User: The target is the FlgN protein from Paenibacillus: MSVSEIVNVLNRIIECHQELRELGTRKREAILQNSIEELSAIVQKESKAVKEIQELDQRRVVKINEYMVTRCYKTNPFITVGELVKLVFKAEEKQQLMDCQERLLKEIRELKELNALNQQLVEQSLGFIDLSLDLLTATPEQDAIYANPTQQGQAKRKNAYFDTRA
The starting design is an 84-residue minibinder: KKKKKKRKKLFKNFYSDDSEEAEDEIIRDLQNFDKMLFNIAKGNISPKVAKLILFRIIKKLIQLQQDLIDELIYYLNDEEDYEQ

Folding the sequences together gives this model.
């Protein structure tokens, strides 16, 4: 058994991360433009790619352990790609795995940096929204608790329902 | 044995129900957001509330990506760390 099935899985993982990087670039622009429809479409595609990556990574573990069984090694669900490379004797197969490793590390490092920038943008936007909502929730209704009997029952009942569970 | 416990704890996060639960929550949030877009068009929900909900979903998905990337780096780089 060769490493080709493992390499195929790794290449697919690389492609999914390339797609996430392209989507992340579009996401940054959509955040800056406040384009809700574009953001929703991007996020749906990202969720799909993330699910595929999780499934592919599970497949990577399965394929590595199948390879190890055919080579009479003890299975190890935690084996890394670097550890696998040490177990492979054919230079061509070793190089294929190392090439995938290098390409994937490059892609995920670039994606990690882009995600950090997008994370900062999202957190800034959430801070402004949360401040606006805090102003709305700190409404005169709390001041009206004071003694206005005509408004007291409706607002007081809703606040007591959400505030206390004695 | 100590190294094995540390690896098992790290892999638990990677292969755990927590990662699948986080993804399932995001999928449900996106499905509910699609329904909410209809209510925005009808004027039932303010655009600010819709933006808040969508950005919270985006925040969760970015964090999930970052968590998965960090674990994948571990599985790719662990041998390189030992070779230093």
């Amino acid at each position: 058994m060769s490493v080709s099935e493992i390499v195929n899985v790794l290449n697919r993982i690389i492609e999914c991360h390339q797609e996430l990087r392209e989507l992340g670039t579009r996401k940054r622009e959509a955040i800056l433009q406040n384009s809700i429809e574009e953001l929703s479409a991007i996020v749906q595609k990202e969720s799909k790619a993330v699910k595929e990556i999780q499934e592919l990574d599970q497949r990577r573990v399965v394929k590595i352990n199948e390879y190890m069984v055919t080579r009479c090694y003890k299975t190890n669900p935690f084996i890394t790609v670097g550890e696998l490379v040490k177990l492979v004797f054919k230079a061509e197969e070793k190089q294929q795995l190392m090439d995938c490793q290098e390409r994937l590390l490059k892609e995920i490092r670039e994606l990690k940096e882009l995600n950090a920038l997008n994370q900062q943008l999202v957190e800034q936007s959430l801070g402004f929204i949360d401040l606006s909502l805090d102003l709305l929730t700190a409404t005169p209704e709390q001041d009206a608790i004071y003694a206005n009997p005509t408004q007291q029952g409706q607002a007081k009942r809703k606040n007591a329902y959400f505030d206390t569970r004695a | 044995k100590k190294k094995k416990k540390k690896r098992k704890k790290l892999f638990k996060n990677f292969y755990s129900d927590d990662s699948e639960e986080a993804e399932d929550e995001i999928i449900r949030d996106l499905q509910n957001f699609d329904k909410m877009l209809f209510n925005i068009a009808k004027g039932n929900i303010s655009p600010k509330v819709a933006k808040l909900i969508l950005f919270r979903i985006i925040k969760k998905l970015i964090q999930l990506q970052q968590d998965l990337i960090d674990e994948l780096i571990y599985y790719l780089n662990d041998e390189e760390d030992y070779e230093q």
How does it sit?

Expert: The structures and binding effects here, however believable, are computed rather than measured. The binder lays its third helix along the target's helices. Binder Leu54, Phe55 and Ile58 gather around target Leu39, while binder Ile69, Leu72 and Ile73 meet target Ile108. Binder Gln65 and Gln66 hydrogen-bond to target Asn115, and the second helix adds contacts alongside.

User: Does the binder with Arg7→Gln/Asp34→Asn/Leu54→Gln/Glu79→Asp bind less well than the start?

Expert: Yes, it is predicted to bind far less well. The pose shifts, position 34 in the second helix loses its hydrogen bond to target Gln44, and Gln54 keeps target Ile36 but leaves Leu39 and Ser40. Positions 7 and 79 contribute little either way. No single swap can be blamed, and the start remains the working design.

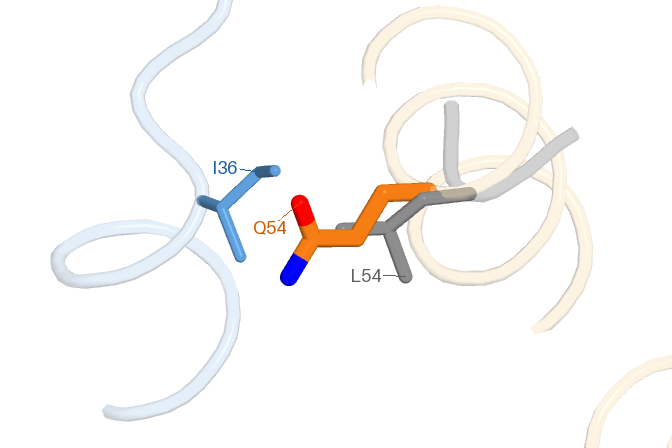
Leu54→Gln near target Ile36, with the old binder laid onto the new pose; the old side chain is gray, the new one orange and target residues blue. Dashes in these pictures mark polar contacts in a single prediction; some don't hold up in repeat predictions, and the text doesn't count them.

User: What happens to affinity with Asp34→Glu/Leu64→Lys?

Expert: Predicted affinity holds about steady. Glu34 gives up the bond to target Gln44 and only brushes Ser47, while Lys64, in the third helix, loses leucine's contact with target Val50. Neither old contact seems essential, though a new salt bridge from binder Asp78 to target Lys86 may compensate. The swaps are dropped.

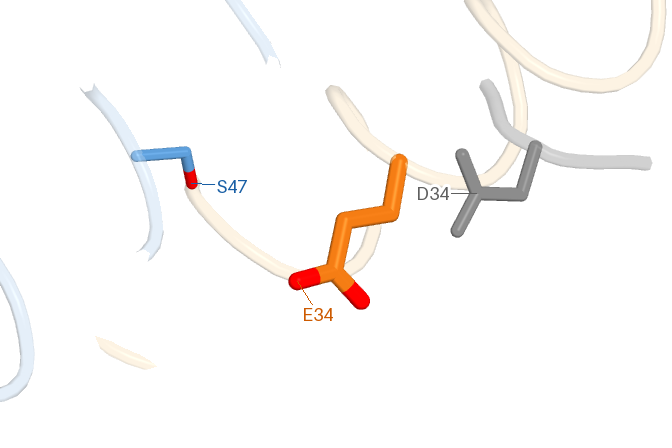
Asp34→Glu near target Ser47, with the old binder laid onto the new pose.

User: Which way does affinity move with Glu23→Pro/Ile69→Met/Tyr74→Leu/Leu76→Phe?

Expert: Hardly anywhere, in the prediction. Pro23 loses glutamate's hydrogen bond to the backbone of target Lys51. Met69 additionally reaches target His17, Phe76 trades target Gln101 and Leu105 packing for Leu10 and Arg60, and position 74 stays peripheral. This end of the third helix seems to accommodate other hydrophobic shapes, but nothing is kept.

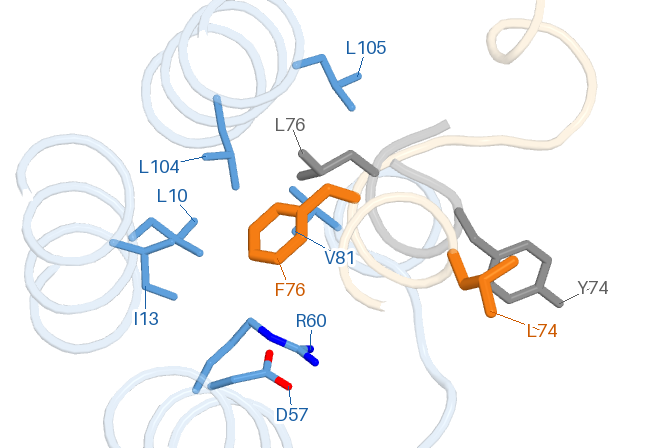
Leu76→Phe and Tyr74→Leu, with target Leu10, Arg60, Val81 and Leu104 among the residues drawn.

User: Does Ser19→Asp/Arg56→Gly/Glu79→Asp/Tyr82→Trp lose or gain affinity?

Expert: Neither, by the computed result. Gly56 removes the third helix's salt bridge to target Asp130, and the other positions have little or no contact before or after. The bridge may be worth little, as is common for charge pairs that compete with water. The working design stands.

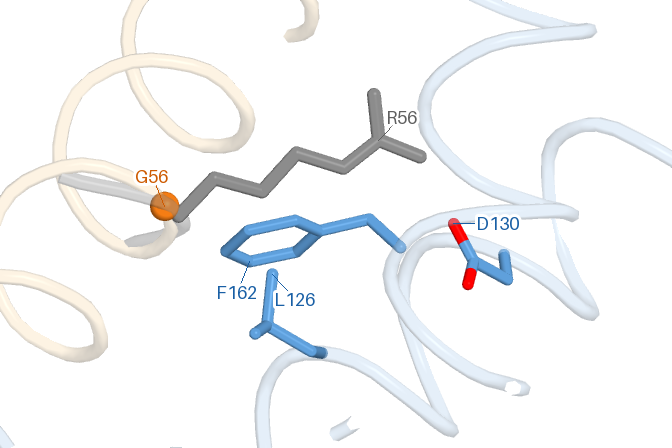
Arg56→Gly near target Leu126, Asp130 and Phe162.

User: Is Lys59→Glu/Gln66→Asp enhancing, neutral or detrimental?

Expert: Neutral, as modelled. In the third helix, Glu59 leaves target Leu126 and puts a negative charge near target Glu123. Asp66 still hydrogen-bonds to target Asn115 but loses Lys112. These contacts look less favorable and don't explain the unchanged outcome. Neither swap is kept.

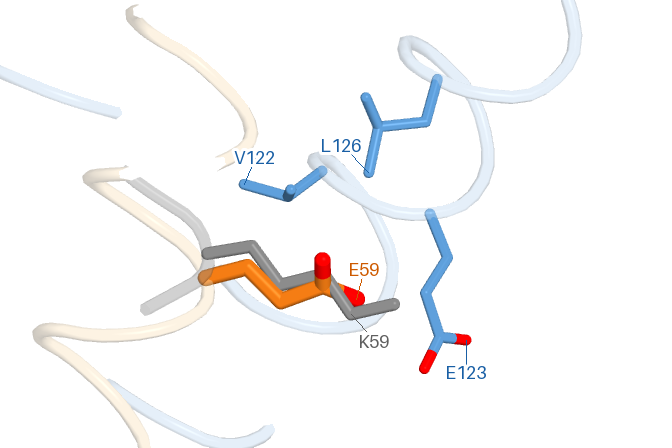
Lys59→Glu near target Val122, Glu123 and Leu126.

User: Is binding preserved with Lys4→Arg/Phe55→Leu?

Expert: Preserved and improved, the prediction says. Position 4, in the first helix, has no lasting contact with either side chain. Leu55 retains the ring's contacts with target Ile31, Ser125 and Leu126 and exchanges Leu39 for Val122. A smaller aliphatic group may fit this largely hydrophobic patch better, although that swap isn't tested alone. Both enter the working design.

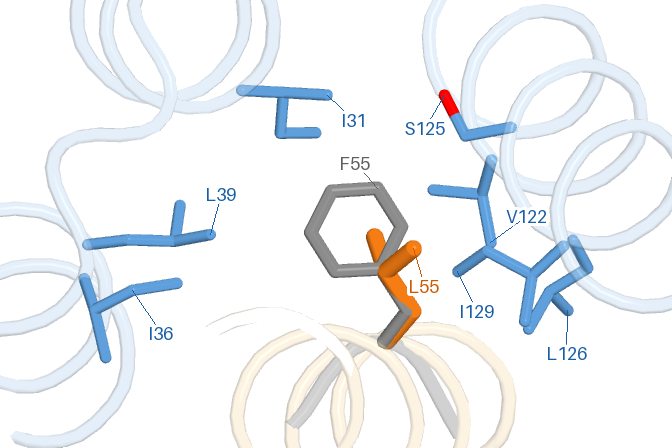
Phe55→Leu among target Ile31, Leu39, Val122, Ser125 and Leu126.

User: Does Leu54→Phe/Asn77→Asp bind less well than this working design?

Expert: Yes, predicted binding is weaker. Phe54 adds target Ile36 to leucine's Leu39 and Ser40, and loop residue 77 trades target Leu105 for a salt bridge with Arg109. However, binder Leu30 loses target Val43 and Gln44. The bulky ring may displace the second helix, but the cause is uncertain. Both are discarded.

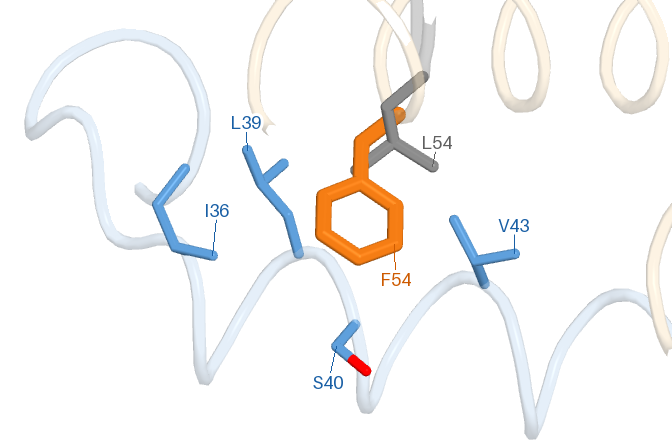
Leu54→Phe beside target Ile36, Leu39, Ser40 and Val43.

User: What does Phe11→Met/Leu72→Ser do to affinity?

Expert: Computed affinity stays about level. Met11, in the first helix, rests against target Phe78 as phenylalanine does. Leu72 only grazes its surroundings in the working design, and Ser72 contacts target Ile108, so a large side chain seems unnecessary there. Neither is carried forward.

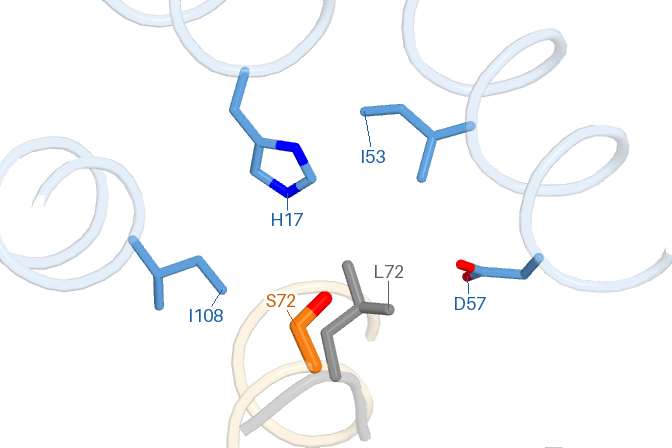
Leu72→Ser near target His17, Ile53, Asp57 and Ile108.

User: In which direction does Leu54→Gln/Leu64→Phe take affinity?

Expert: It is expected to stay put. Gln54 leaves target Ser40 but keeps Leu39 and hydrogen-bonds to the backbone of Ile36, which may offset the cost of a polar group there. Phe64 meets target Val50 like leucine. So glutamine at 54 can be tolerated, despite its part in the earlier large drop. The working design is unchanged.

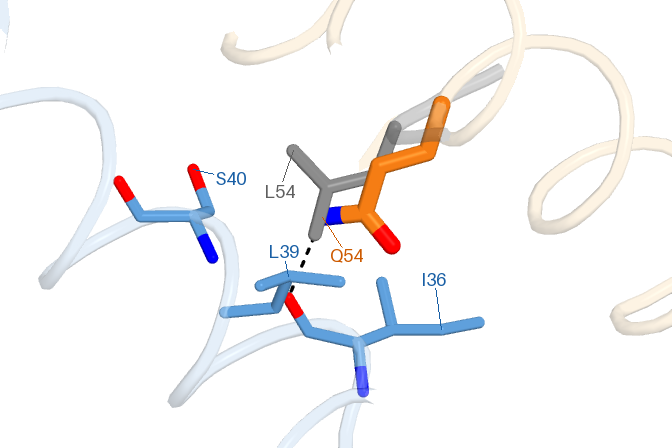
Leu54→Gln beside target Ile36, Leu39 and Ser40.

User: Is affinity lost or gained with Tyr15→Phe/Tyr75→His?

Expert: Neither is predicted. Loop residue 15 moves from target Val61 to Gln54 and Asp57. His75, late in the third helix, exchanges target Phe78 for a hydrogen bond to Asp57. Its backbone bond to target Val81 survives, as that needs no particular side chain. Neither swap is adopted.

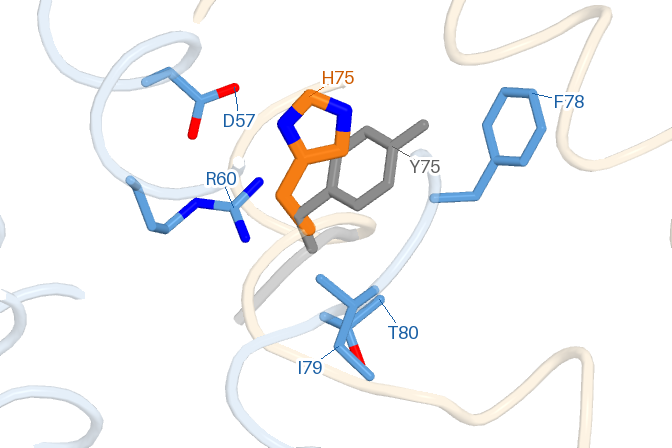
Tyr75→His near target Asp57, Arg60 and Phe78.

User: How would you classify Tyr15→Thr/Ile27→Asp/Gln65→Ile/Tyr75→Met?

Expert: As neutral in the prediction. Asp27, in the second helix, turns a light touch into a hydrogen bond with target Ser47 and a salt bridge with Lys51. Ile65 cannot make glutamine's bond to target Asn115, Thr15 loses contact, and Met75 shifts from target Phe78 to Arg60 and Val81. Gains and losses may cancel, and none is kept.

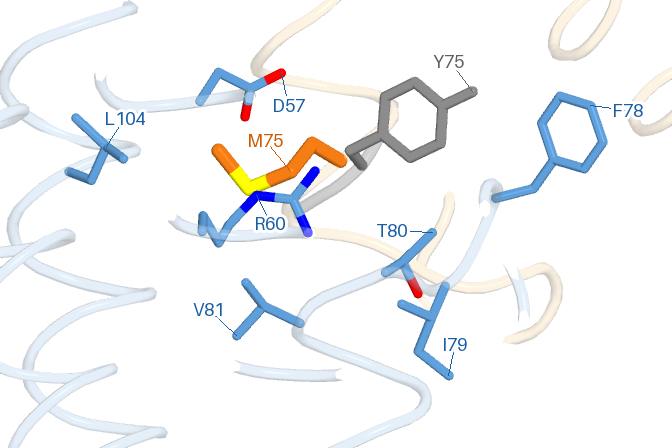
Tyr75→Met near target Arg60, Phe78 and Val81.

User: Does binding survive Tyr15→Val/Gln84→Phe?

Expert: Yes, modelled binding is essentially preserved. Val15 loses target Val61, while the previously free terminal residue now leans against target Lys86. Both lie in loops, and the aromatic ring at 15 again looks dispensable. The working design stays.

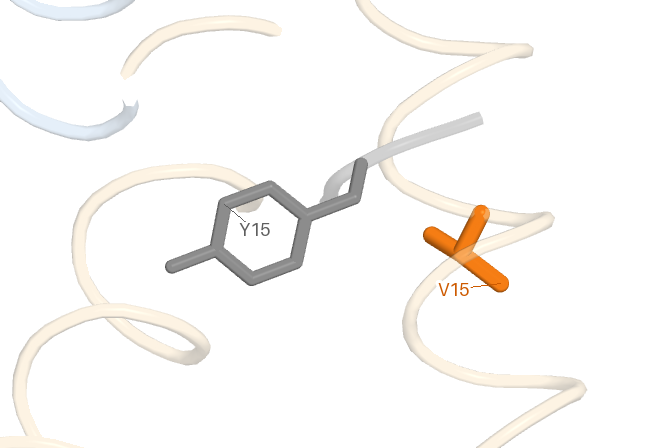
Tyr15→Val, with the old binder laid onto the new pose and no target residue close enough to draw.

User: Does Phe14→Val/Lys59→Gln bind less well?

Expert: No, about as well, by prediction. The smaller Val14, in a loop, scarcely reaches target Asp57, which phenylalanine rests against. Neutral Gln59 loses the salt bridge that lysine makes with target Glu123 in the working design. As with glutamate earlier, the charge at 59 seems to matter little. Both are dropped.

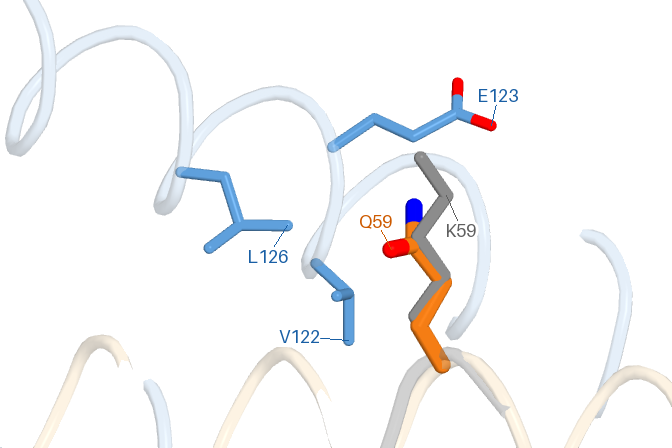
Lys59→Gln near target Val122, Glu123 and Leu126.

User: What happens with Phe11→Met/Phe14→Leu/Leu30→Met/Leu55→Ile?

Expert: Predicted affinity falls. Positions 11 and 14 lose target Phe78 and Asp57, while Met30 keeps Val43 and Gln44. Ile55 holds target Val122 and Leu126 but loses Ile31 and Ser125. Isoleucine branches nearer the backbone and may fill this site less well, though the lost aromatic contacts could also matter. None is kept.

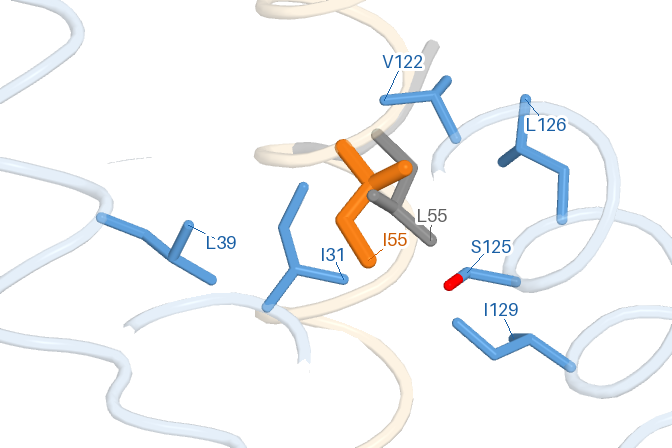
Leu55→Ile among target Ile31, Val122, Ser125 and Leu126.

User: Where does affinity go with Leu54→Met/Tyr75→Leu?

Expert: Downward, as computed. Met54 adds target Val43, while Leu75 keeps the backbone bond to target Val81 but loses Phe78. Unlike histidine or methionine at 75, it finds no replacement contact. Binder Ile62 and Gln66 also lose contacts with target Asn115 and Lys112. Either swap could be responsible, and both are discarded.

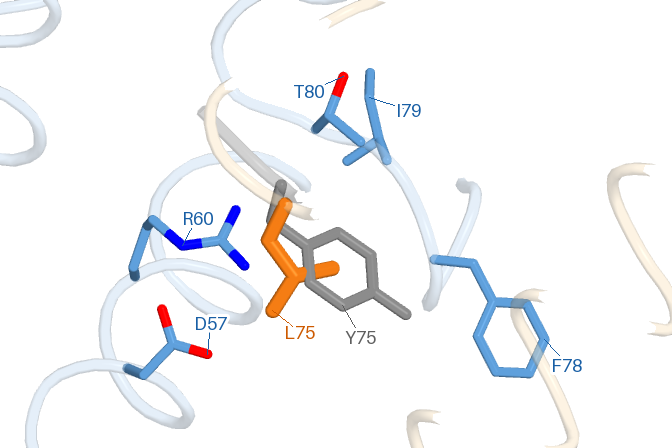
Tyr75→Leu near target Asp57, Arg60 and Phe78.

User: Does Tyr15→Phe/Ala50→Gln gain or lose affinity?

Expert: The prediction shows neither. Phe15 makes no lasting contact this time, losing target Val61. Gln50, early in the third helix, reaches target Ile36, which alanine only skims. There seems to be room for the longer side chain without clear benefit, so the working design stands.

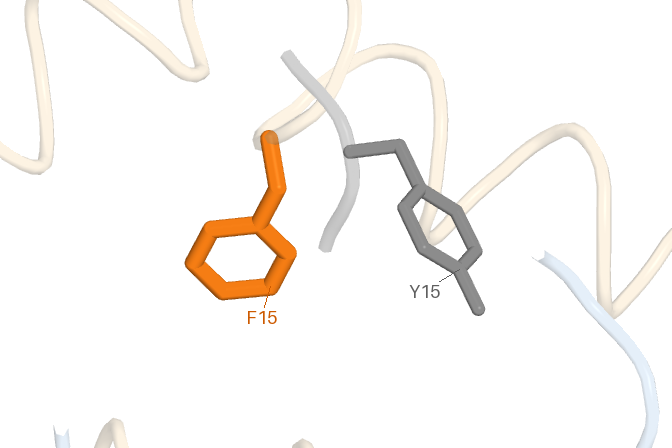
Tyr15→Phe, with the old binder laid onto the new pose and no target residue near enough to show.

User: Would you call Lys48→Phe/Leu55→Gly/Ile69→Lys/Asp70→Leu enhancing, neutral or detrimental?

Expert: Strongly detrimental in the prediction, and no reliable pose emerges, so only the old contacts can be read. Lys48 hydrogen-bonds to target Ser132, Leu55 fills the patch by target Leu126, Ile69 meets target Ile108 and Leu111, and Asp70 pairs with target Lys112. Stripping one hydrophobic anchor and charging another plausibly undoes the third helix's fit, though the swaps can't be separated. All are discarded.

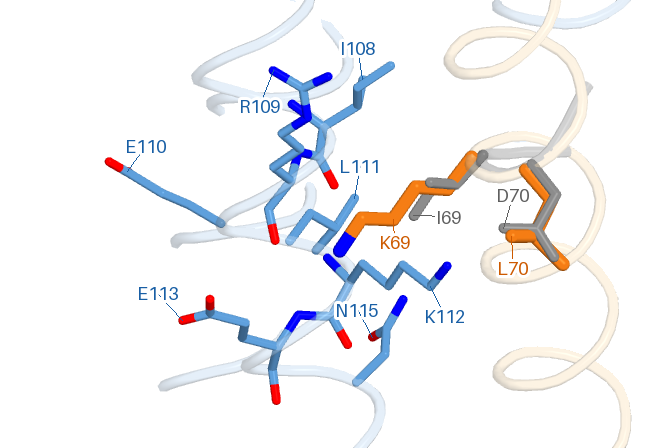
Ile69→Lys and Asp70→Leu near target Ile108, Leu111 and Lys112, with the variant laid onto the earlier design's pose.

User: Is binding maintained with Asp24→Ala/Leu37→Arg/Lys51→Leu/Leu61→Met?

Expert: Maintained and improved, as predicted. In the third helix, Leu51 gives up lysine's hydrogen bond to target Asn34 but still touches Asn34 and Ile36 and adds Ile129. Met61 adds target Val43 to Glu46 and Ser47. In the second helix, Arg37 replaces a faint contact with a hydrogen bond to target Ser40, and position 24 stays out of contact. Better hydrophobic coverage and the new bond may both help, but no swap is isolated. All enter the working design.

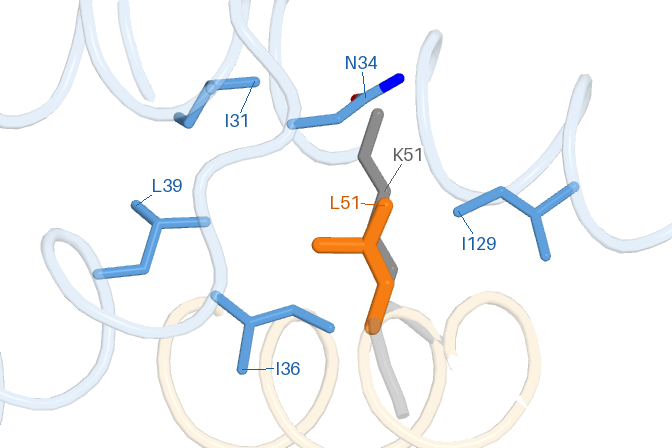
Lys51→Leu among target Asn34, Ile36 and Ile129.

User: Which design is best overall?

Expert: That one, which combines Lys4→Arg/Phe55→Leu with Asp24→Ala/Leu37→Arg/Lys51→Leu/Leu61→Met. It has a confidently modelled interface and is predicted to bind better than the start: KKKRKKRKKLFKNFYSDDSEEAEAEIIRDLQNFDKMRFNIAKGNISPKVALLILLRIIKKMIQLQQDLIDELIYYLNDEEDYEQ

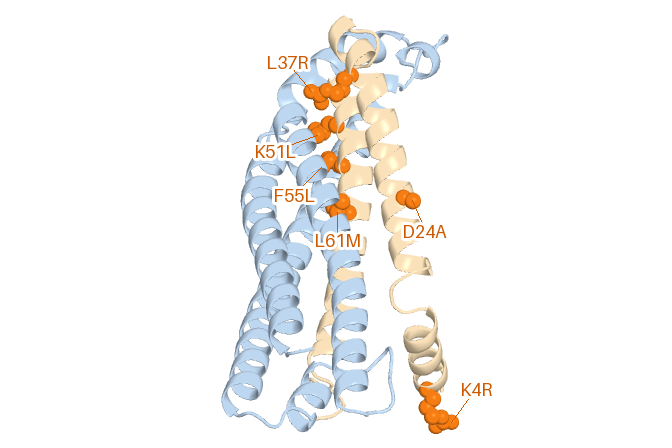
The whole final complex, with the target pale blue, the binder pale orange and side chains that differ from the start as orange spheres.

User: What does this target want from a binder?

Expert: The predictions favor a helix with a long aliphatic face. That means leucines at binder 51, 54 and 55 against target Ile36, Leu39, Val122, Leu126 and Ile129, Ile58 and Met61 over target Val43, and hydrophobic residues at 69 and 76 by target Ile108 and Leu104. Polar partners accompany that face: binder Arg37 for target Ser40, Gln65 and Gln66 for target Asn115, and Asp70 for target Lys112. Binder positions 15, 56, 59, 64 and 72 look forgiving, and extra salt bridges bring no evident gain.

The predictions disfavor designs with phenylalanine or methionine at 54, isoleucine or glycine at 55, lysine at 69 or leucine at 75, though each appears only alongside other swaps.